# Minibinder variants against a Bacteroidales DUF2442 protein

The target is a DUF2442 domain-containing protein from Bacteroidales.

Target sequence: MNTSVNVLMINAQGIMLSVLGRDYFLSYNRVPWLKEARISNVLNVRMAGRNAIEWPELDVDLEIESLKHPERYPLIMKRSTLDFV

Starting binder sequence: MMSLEELEEFLFEELKKIKEEEPSEFQATEESMKKIAKAVVEVVKMNPKSEEEFIEKLKKVVTSPQRRALAAYVVDYVYEIAKEKYGLPDNQ

A model of the two together, with the target as the first chain:
């Protein structure tokens, strides 16, 4: 299989990804939406254009830049406490 | 006034501007911004009578928790665009 993105490992703290030949650890603290997902859905990751990856069954996507600079891109917006009332 | 297709494209471009201006606060992929624009148009088709109704409908159209948070960040802005550029029925 000639894929540009793969999950290498899943553990209690997060997900190790291989993206375009580089490895990134993605903590559940940054992506809580993946922590409760079925493992089969988490393993189903693919490129979304040239700059992003997606989990189509979970409707989650991330820019690759956010993997390279986790301190700059927390991925959980602090203003997400705006309730959709 | 814009057609629904024109509104969708306008919203996408506006969301890209927000991302460029606030990349740490609005970290949306291009695909996610397209999906938000489409979701806003879907809600506009329902002719919401208030921002509260618009928000309620938007929450039902956008099912991903990640994308809901992104939509919430921009919700006041996209609602105002829809009112100004398309025209919602309660203030025509």
């Amino acid at each position: 299989m000639n894929t540009s993105v793969n999950v290498l490992m899943i553990n209690a703290q997060g997900i190790m990804l291989s993206v375009l030949g580089r490895d990134y650890f993605l903590s559940y603290n940054r992506v809580p939406w993946l922590k409760e997902a079925r493992i089969s859905n988490v393993l189903n990751v693919r490129m979304a254009g040239r700059n992003a990856i997606e989990w189509p069954e979970l409707d989650v996507d991330l820019e690759i830049e956010s993997l390279k600079h986790p301190e700059r891109y927390p991925l959980i917006m602090k203003r997400s406490t705006l309730d959709f009332v | 006034m814009m057609s629904l297709e024109e509104l969708e494209e306008f919203l996408f471009e506006e969301l890209k501007k927000i991302k460029e201006e606030e990349p740490s606060e609005f970290q949306a992929t291009e695909e996610s911004m397209k999906k938000i624009a489409k979701a806003v148009v879907e809600v506009v088709k329902m002719n919401p009578k208030s921002e509260e109704e618009f928000i309620e409908k938007l929450k039902k159209v956008v099912t991903s928790p990640q994308r809901r948070a992104l939509a919430a960040y921009v919700v006041d802005y996209v609602y105002e665009i829809a009112k100004e550029k398309y025209g919602l029925p309660d203030n025509q």

All structures and effects on binding described here come from computation, not experiment.

## A72L and Y73H

In the binder's fourth helix, A72 rests against target F84 and Y73 against target M77. Replacing both, compared with the starting design, is predicted to roughly preserve affinity.

The pose shifts: L72 finds no lasting partner, H73 only grazes M77, and binder I55 and K59 lose hold of F84. The contacts do not explain why these losses cost so little. The starting sequence remains the working design.

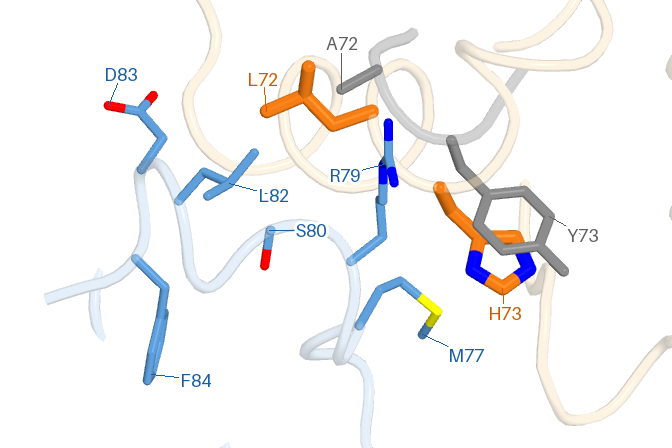
Binder A72L and Y73H near target M77, D83 and F84, with old side chains gray, new ones orange and target residues blue. Here and below, any dashes link polar atoms that lie close in one sampled model; the text counts only contacts that most of the models share.

## T29V and A72G

Binder loop residue T29 hydrogen-bonds to target D61 and lies against D61 and L62, while A72 meets target F84. In the screen, this pair of replacements is predicted to weaken binding.

No reliable pose emerges, and the variant is dropped. Valine keeps threonine's shape but lacks its hydroxyl, and glycine removes a methyl group and favors helices less. Either could be responsible.

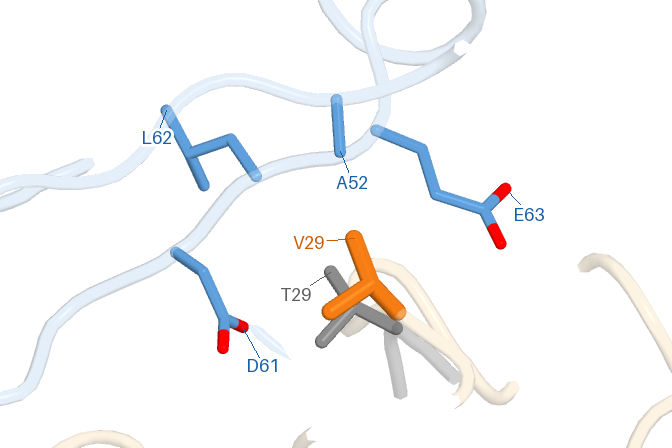
Binder T29V beside target A52, D61, L62 and E63.

## K35N and Q66M

K35, in the binder's second helix, forms a salt bridge with target D59. Q66, in the fourth, contacts target W33 and V60 and hydrogen-bonds to the backbone of D61. With both replaced, predicted target binding is diminished.

The variant's placement is uncertain, and it is not kept. Asparagine is short and uncharged, and methionine lacks glutamine's amide, so polar anchoring to this target strand probably suffers.

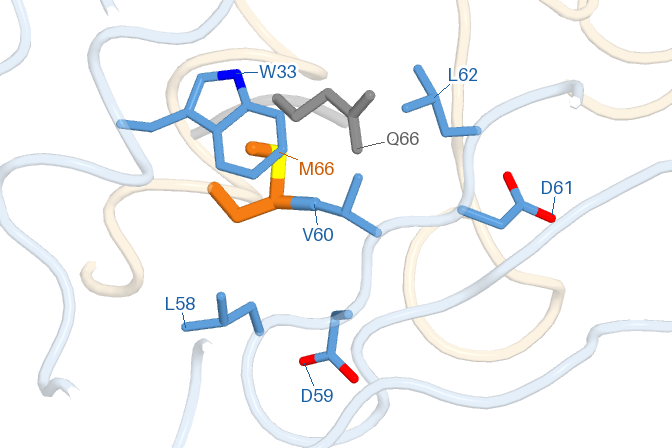
Binder Q66M among target W33, D59, V60 and D61.

## S64Y and A71W

Binder S64, just before the fourth helix, sits against target D59 and hydrogen-bonds to its backbone. A71 only brushes target F84. The double replacement, compared with the working design, is predicted to reduce affinity.

The model cannot place this variant with confidence, and it is set aside. Large rings may simply not fit where these small residues approach the target.

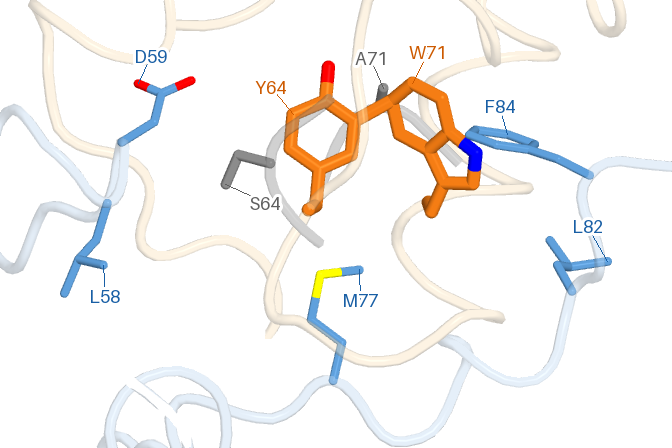
Binder S64Y and A71W, overlaid on the earlier pose, near target D59, M77 and F84.

## T29S and S64D

Binder T29 and S64 hydrogen-bond to the same target strand, at D61 and the D59 backbone respectively. The screen predicts that replacing them weakens binding.

No dependable pose results, so neither replacement stays. Serine keeps the hydroxyl but loses a methyl group that may help packing, while aspartate would bring a negative charge up against target D59.

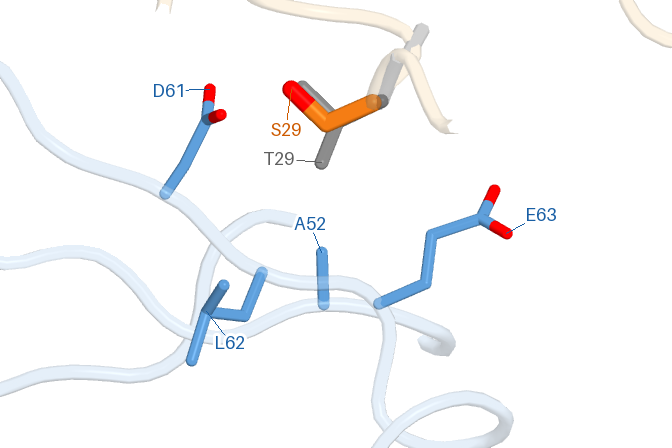
Binder T29S, overlaid on the earlier pose, beside target A52, D61, L62 and E63.

## S24E and A69L

Binder loop residue S24 lightly touches target R72 and P74, and A69, in the fourth helix, just reaches target M77. For this variant, predicted target binding is enhanced.

E24 now lies against R72, and L69 nestles against target W33, M77 and V85. Elsewhere, binder Q27 gains a hydrogen bond to the target P74 backbone, binder A72 meets T81, and binder Y73 moves from M77 to K78. Leucine plausibly fills a hydrophobic space that alanine leaves open, though its share cannot be separated from that of E24. Both replacements enter the working design.

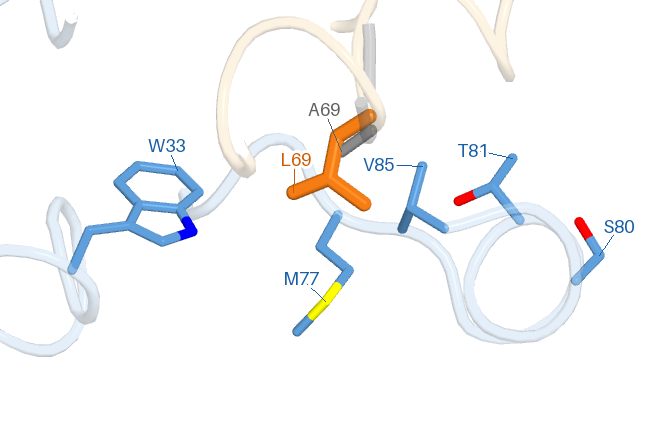
Binder A69L among target W33, M77, T81 and V85.

## Q66L and R67N

Binder Q66 touches target W33, V60 and the D61 backbone, and its neighbor R67 forms a salt bridge with target D59. Replacing both, compared with the updated working design, is predicted to reduce affinity sharply.

The variant has no trustworthy pose and is discarded. Leucine cannot hydrogen-bond through its side chain and asparagine carries no charge, which likely loosens the grip on the strand.

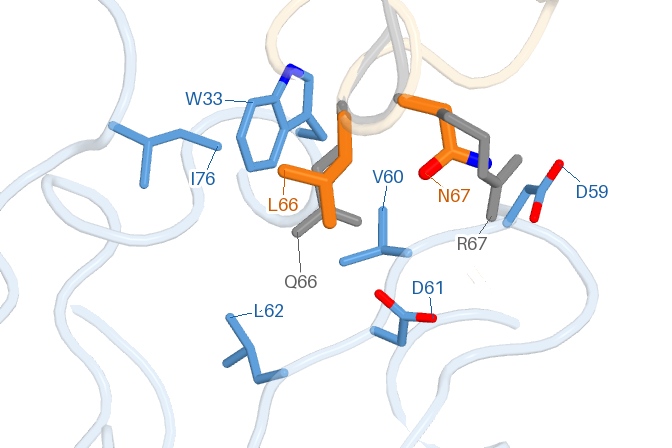
Binder Q66L and R67N, overlaid on the earlier pose, near target W33, D59, V60 and D61.

## K19H and E24P

K19, in the binder's first helix, forms a salt bridge with target E63, and E24 contacts target R72. In the screen, these replacements are predicted to weaken binding greatly.

The pose becomes uncertain, and the working design stands. Histidine is shorter than lysine and mostly neutral, so it probably cannot keep the bridge. Proline may also distort the loop.

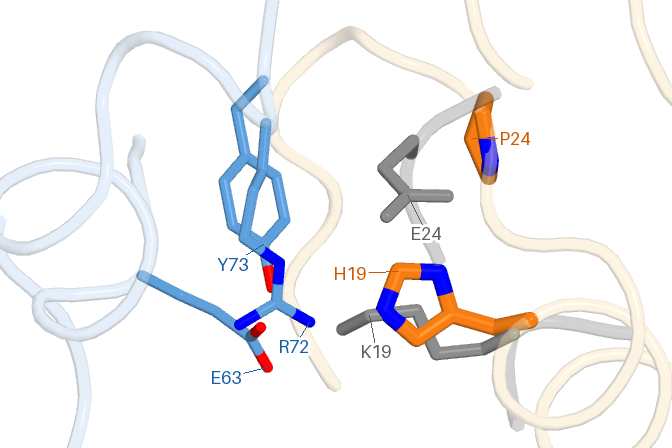
Binder K19H and E24P, overlaid on the earlier pose, near target E63, R72 and Y73.

## A28S and K59M

Binder loop residue A28 grazes target E63. K59, in the third helix, lies along target F84 and hydrogen-bonds to the backbone of D83 and F84. With both replaced, predicted target binding is strongly diminished.

No clear pose is found, and the pair is dropped. Methionine resembles lysine's hydrocarbon stem but lacks the amino group that bonds to the backbone. That loss is a plausible cause, although A28S may contribute.

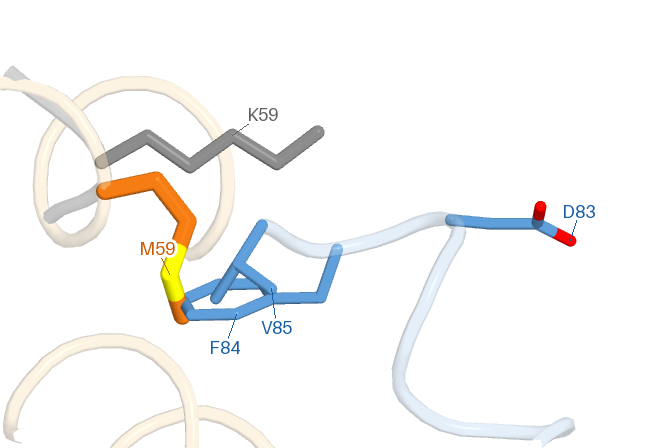
Binder K59M, overlaid on the earlier pose, beside target D83, F84 and V85.

## E24Y and R67W

Binder E24 rests on target R72, and binder R67 pairs with target D59. These aromatic replacements, compared with the working design, are predicted to reduce affinity substantially.

The variant cannot be placed reliably and is not kept. Tryptophan puts a bulky neutral ring where a positive charge meets D59, a likely mismatch. The tyrosine's effect is unresolved.

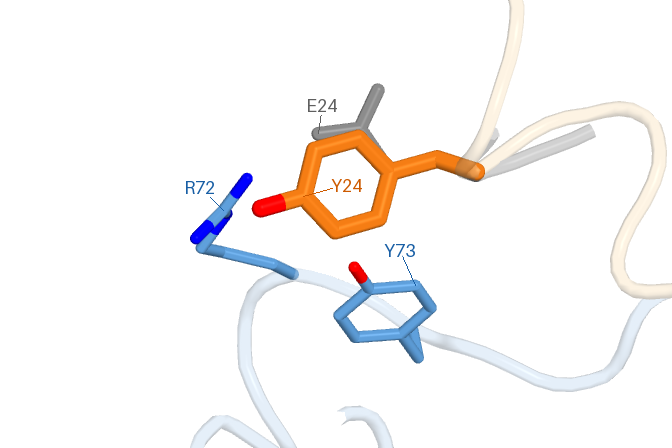
Binder E24Y, overlaid on the earlier pose, beside target R72 and Y73.

## K35R and L70F

Binder K35 bridges to target D59, while L70, in the fourth helix, now only skims target I76. The screen predicts much weaker binding when both are replaced.

There is no convincing pose, and the variant is set aside. Arginine retains the charge, so the contacts offer no simple explanation. Its broader tip or the phenylalanine ring may fit poorly.

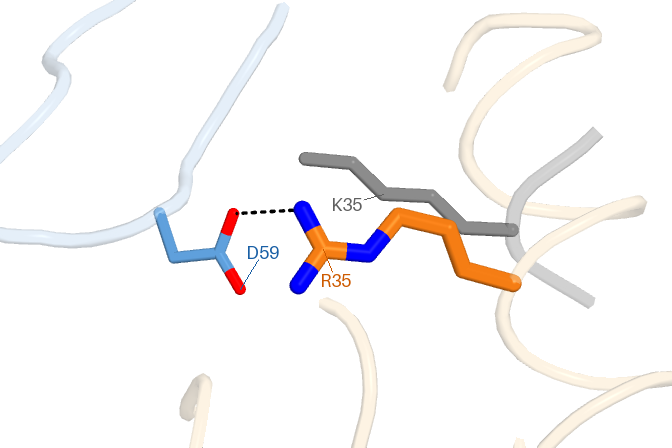
Binder K35R beside target D59.

## K19F and S64G

Binder K19 pairs with target E63, and binder S64 hydrogen-bonds to the target D59 backbone. For this variant, predicted target binding is greatly diminished.

Its position on the target is unresolved, and it is discarded. Phenylalanine cannot form a salt bridge, and glycine gives up serine's hydroxyl and may loosen the start of the helix.

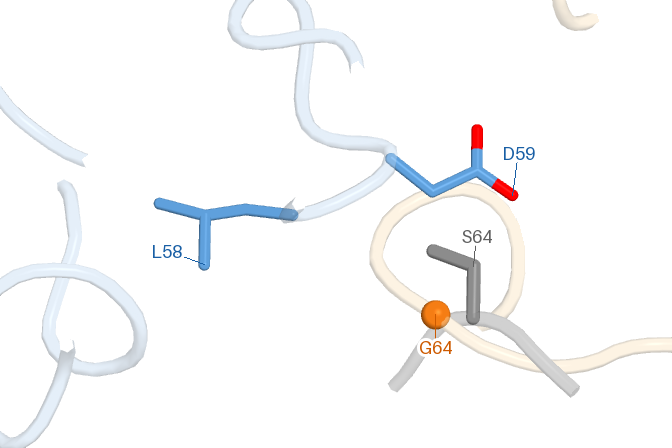
Binder S64G, overlaid on the earlier pose, beside target L58 and D59.

## R67Q and Y73F

Binder R67 forms its salt bridge with target D59, and binder Y73 lies against target K78. The pair of replacements, compared with the working design, is predicted to reduce affinity steeply.

No reliable pose appears, and neither is kept. Phenylalanine removes only a hydroxyl, whereas glutamine removes the charge facing D59, making R67Q the likelier cause.

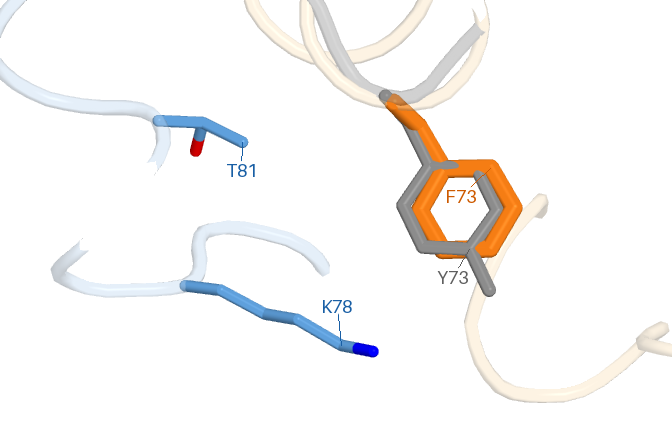
Binder Y73F, overlaid on the earlier pose, beside target K78 and T81.

## E24P and R67L

Binder E24 touches target R72, and binder R67 pairs with target D59. In the screen, this combination is predicted to weaken binding severely.

The pose is again uncertain, and the working design stands. Asparagine, tryptophan, glutamine and leucine at position 67 all accompany large predicted losses. This suggests the positive charge matters, though each comes with another replacement.

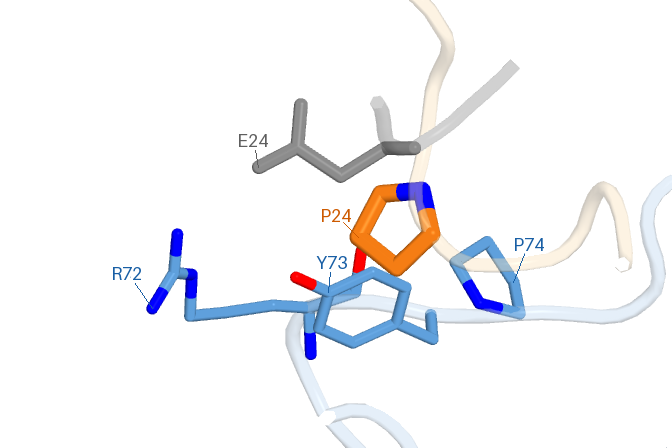
Binder E24P, overlaid on the earlier pose, near target R72, Y73 and P74.

## Q27T and Q66L

Binder loop residue Q27 lies on target Y73 and hydrogen-bonds to the P74 backbone. Binder Q66 does likewise with target W33, V60 and the D61 backbone. With both replaced, predicted target binding is sharply diminished.

The variant lacks a credible pose and is dropped. Threonine may be too short to reach P74, and leucine, like methionine earlier, offers no amide to the target backbone.

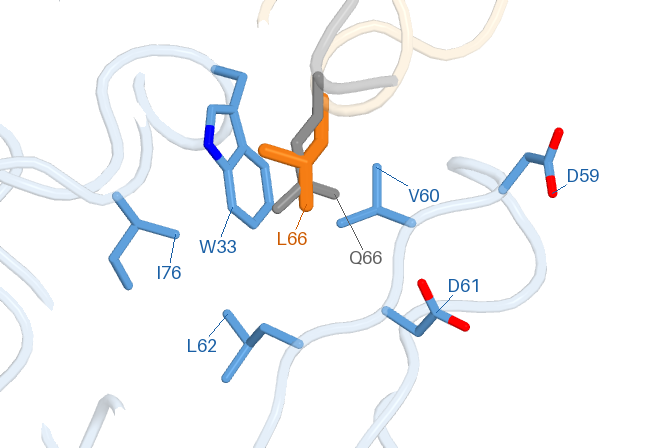
Binder Q66L among target W33, V60, D61 and L62.

## K35L and P65E

Binder K35 pairs with target D59, and P65, at the start of the fourth helix, rests against target W33. Replacing both, compared with the working design, is predicted to reduce affinity considerably.

The model settles on no dependable pose, so the pair is discarded. Leucine cannot keep the salt bridge, and glutamate trades a compact nonpolar ring for a charge that probably suits neither W33 nor the acidic strand nearby.

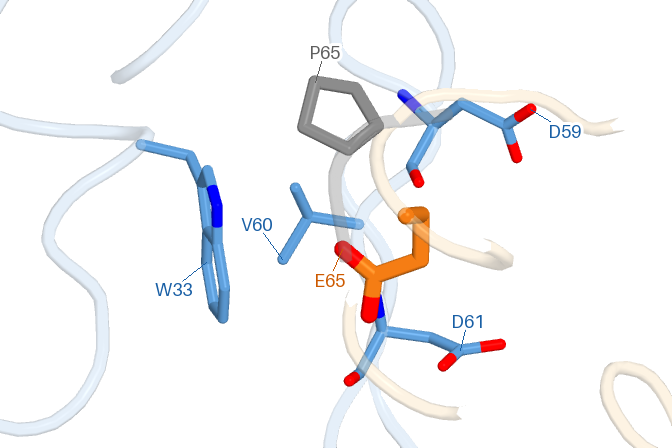
Binder P65E, overlaid on the earlier pose, near target W33, D59 and D61.

## E24K and E51K

Binder E24 contacts target R72, while E51, in the third helix, has no lasting target contact. The screen predicts that these charge reversals strengthen binding greatly.

K24 lies along target P74 and I76 instead of R72, and K51 still has no steady partner. Lysine's long stem may suit that nonpolar patch, and a more positive binder may better complement the target's acidic strand. Neither replacement is isolated, and both join the working design.

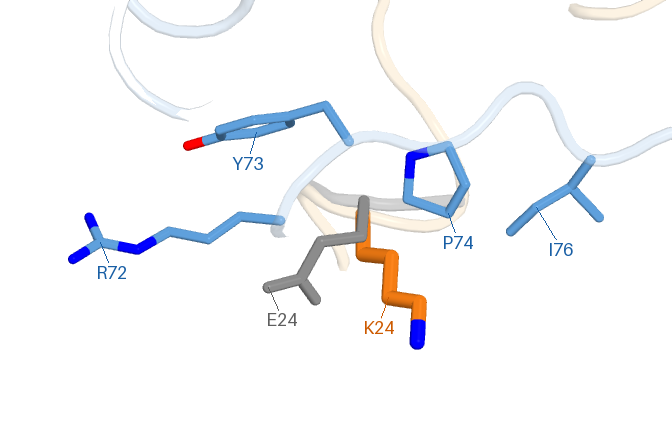
Binder E24K near target R72, Y73, P74 and I76.

## E31L and Y77R

Neither E31, in the binder's second helix, nor Y77, in its fourth, touches the target consistently. With both replaced, predicted target binding is enhanced.

L31 lightly brushes target A48, E54 and D61, and R77 makes no steady contact. Binder R67 gains a salt bridge with D61, and binder R68 now reaches target V85. Removing a negative charge near E54 and D61 may ease repulsion, but the benefit could come from either replacement. Both are carried forward.

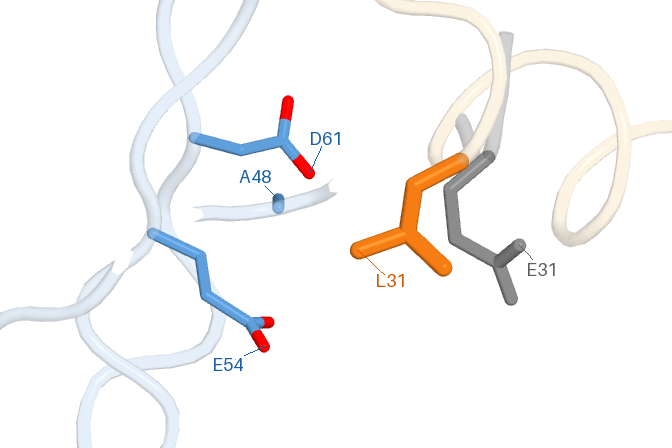
Binder E31L near target A48, E54 and D61.

## The resulting design

The last variant is the best overall, carrying S24K, E31L, E51K, A69L and Y77R relative to the start. Its predicted binding is much stronger, and its interface is modelled with confidence.

Final binder sequence: MMSLEELEEFLFEELKKIKEEEPKEFQATELSMKKIAKAVVEVVKMNPKSKEEFIEKLKKVVTSPQRRLLAAYVVDRVYEIAKEKYGLPDNQ

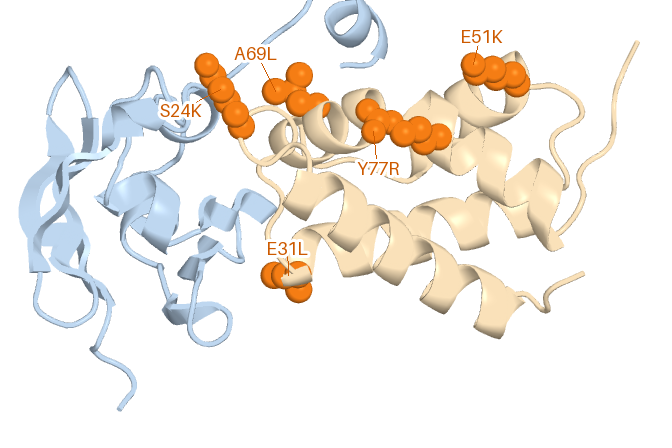
The final complex, with the target pale blue, the binder pale orange and side chains that differ from the start as orange spheres.

## What the target wants from a binder

The predictions favor positive and hydrogen-bonding side chains along the target's acidic strand. Binder K35 pairs with D59, R67 with D59 and D61, and K19 with E63. Binder T29 and S32 hydrogen-bond to D61, while S64 and Q66 bond to the strand's backbone.

They also favor close nonpolar packing beside that strand. Binder L69 meets target W33, M77 and V85, with P65 and Q66 also on W33. Target F84 is surrounded by binder I55, L58, K59, R68, A71 and A72, and K59 also bonds to the D83 backbone. At the target's Y73 to I76 loop, the long side chains of binder K24 and Q27 provide packing, and Q27 a backbone hydrogen bond.

The predictions disfavor neutralizing binder positions 19, 35 or 67, removing the polar tips at 29, 59, 64 or 66, placing acids near target D59 and D61, and crowding positions 64, 70 or 71 with aromatic rings. Every variant changes two residues, so these preferences for individual positions remain inferences.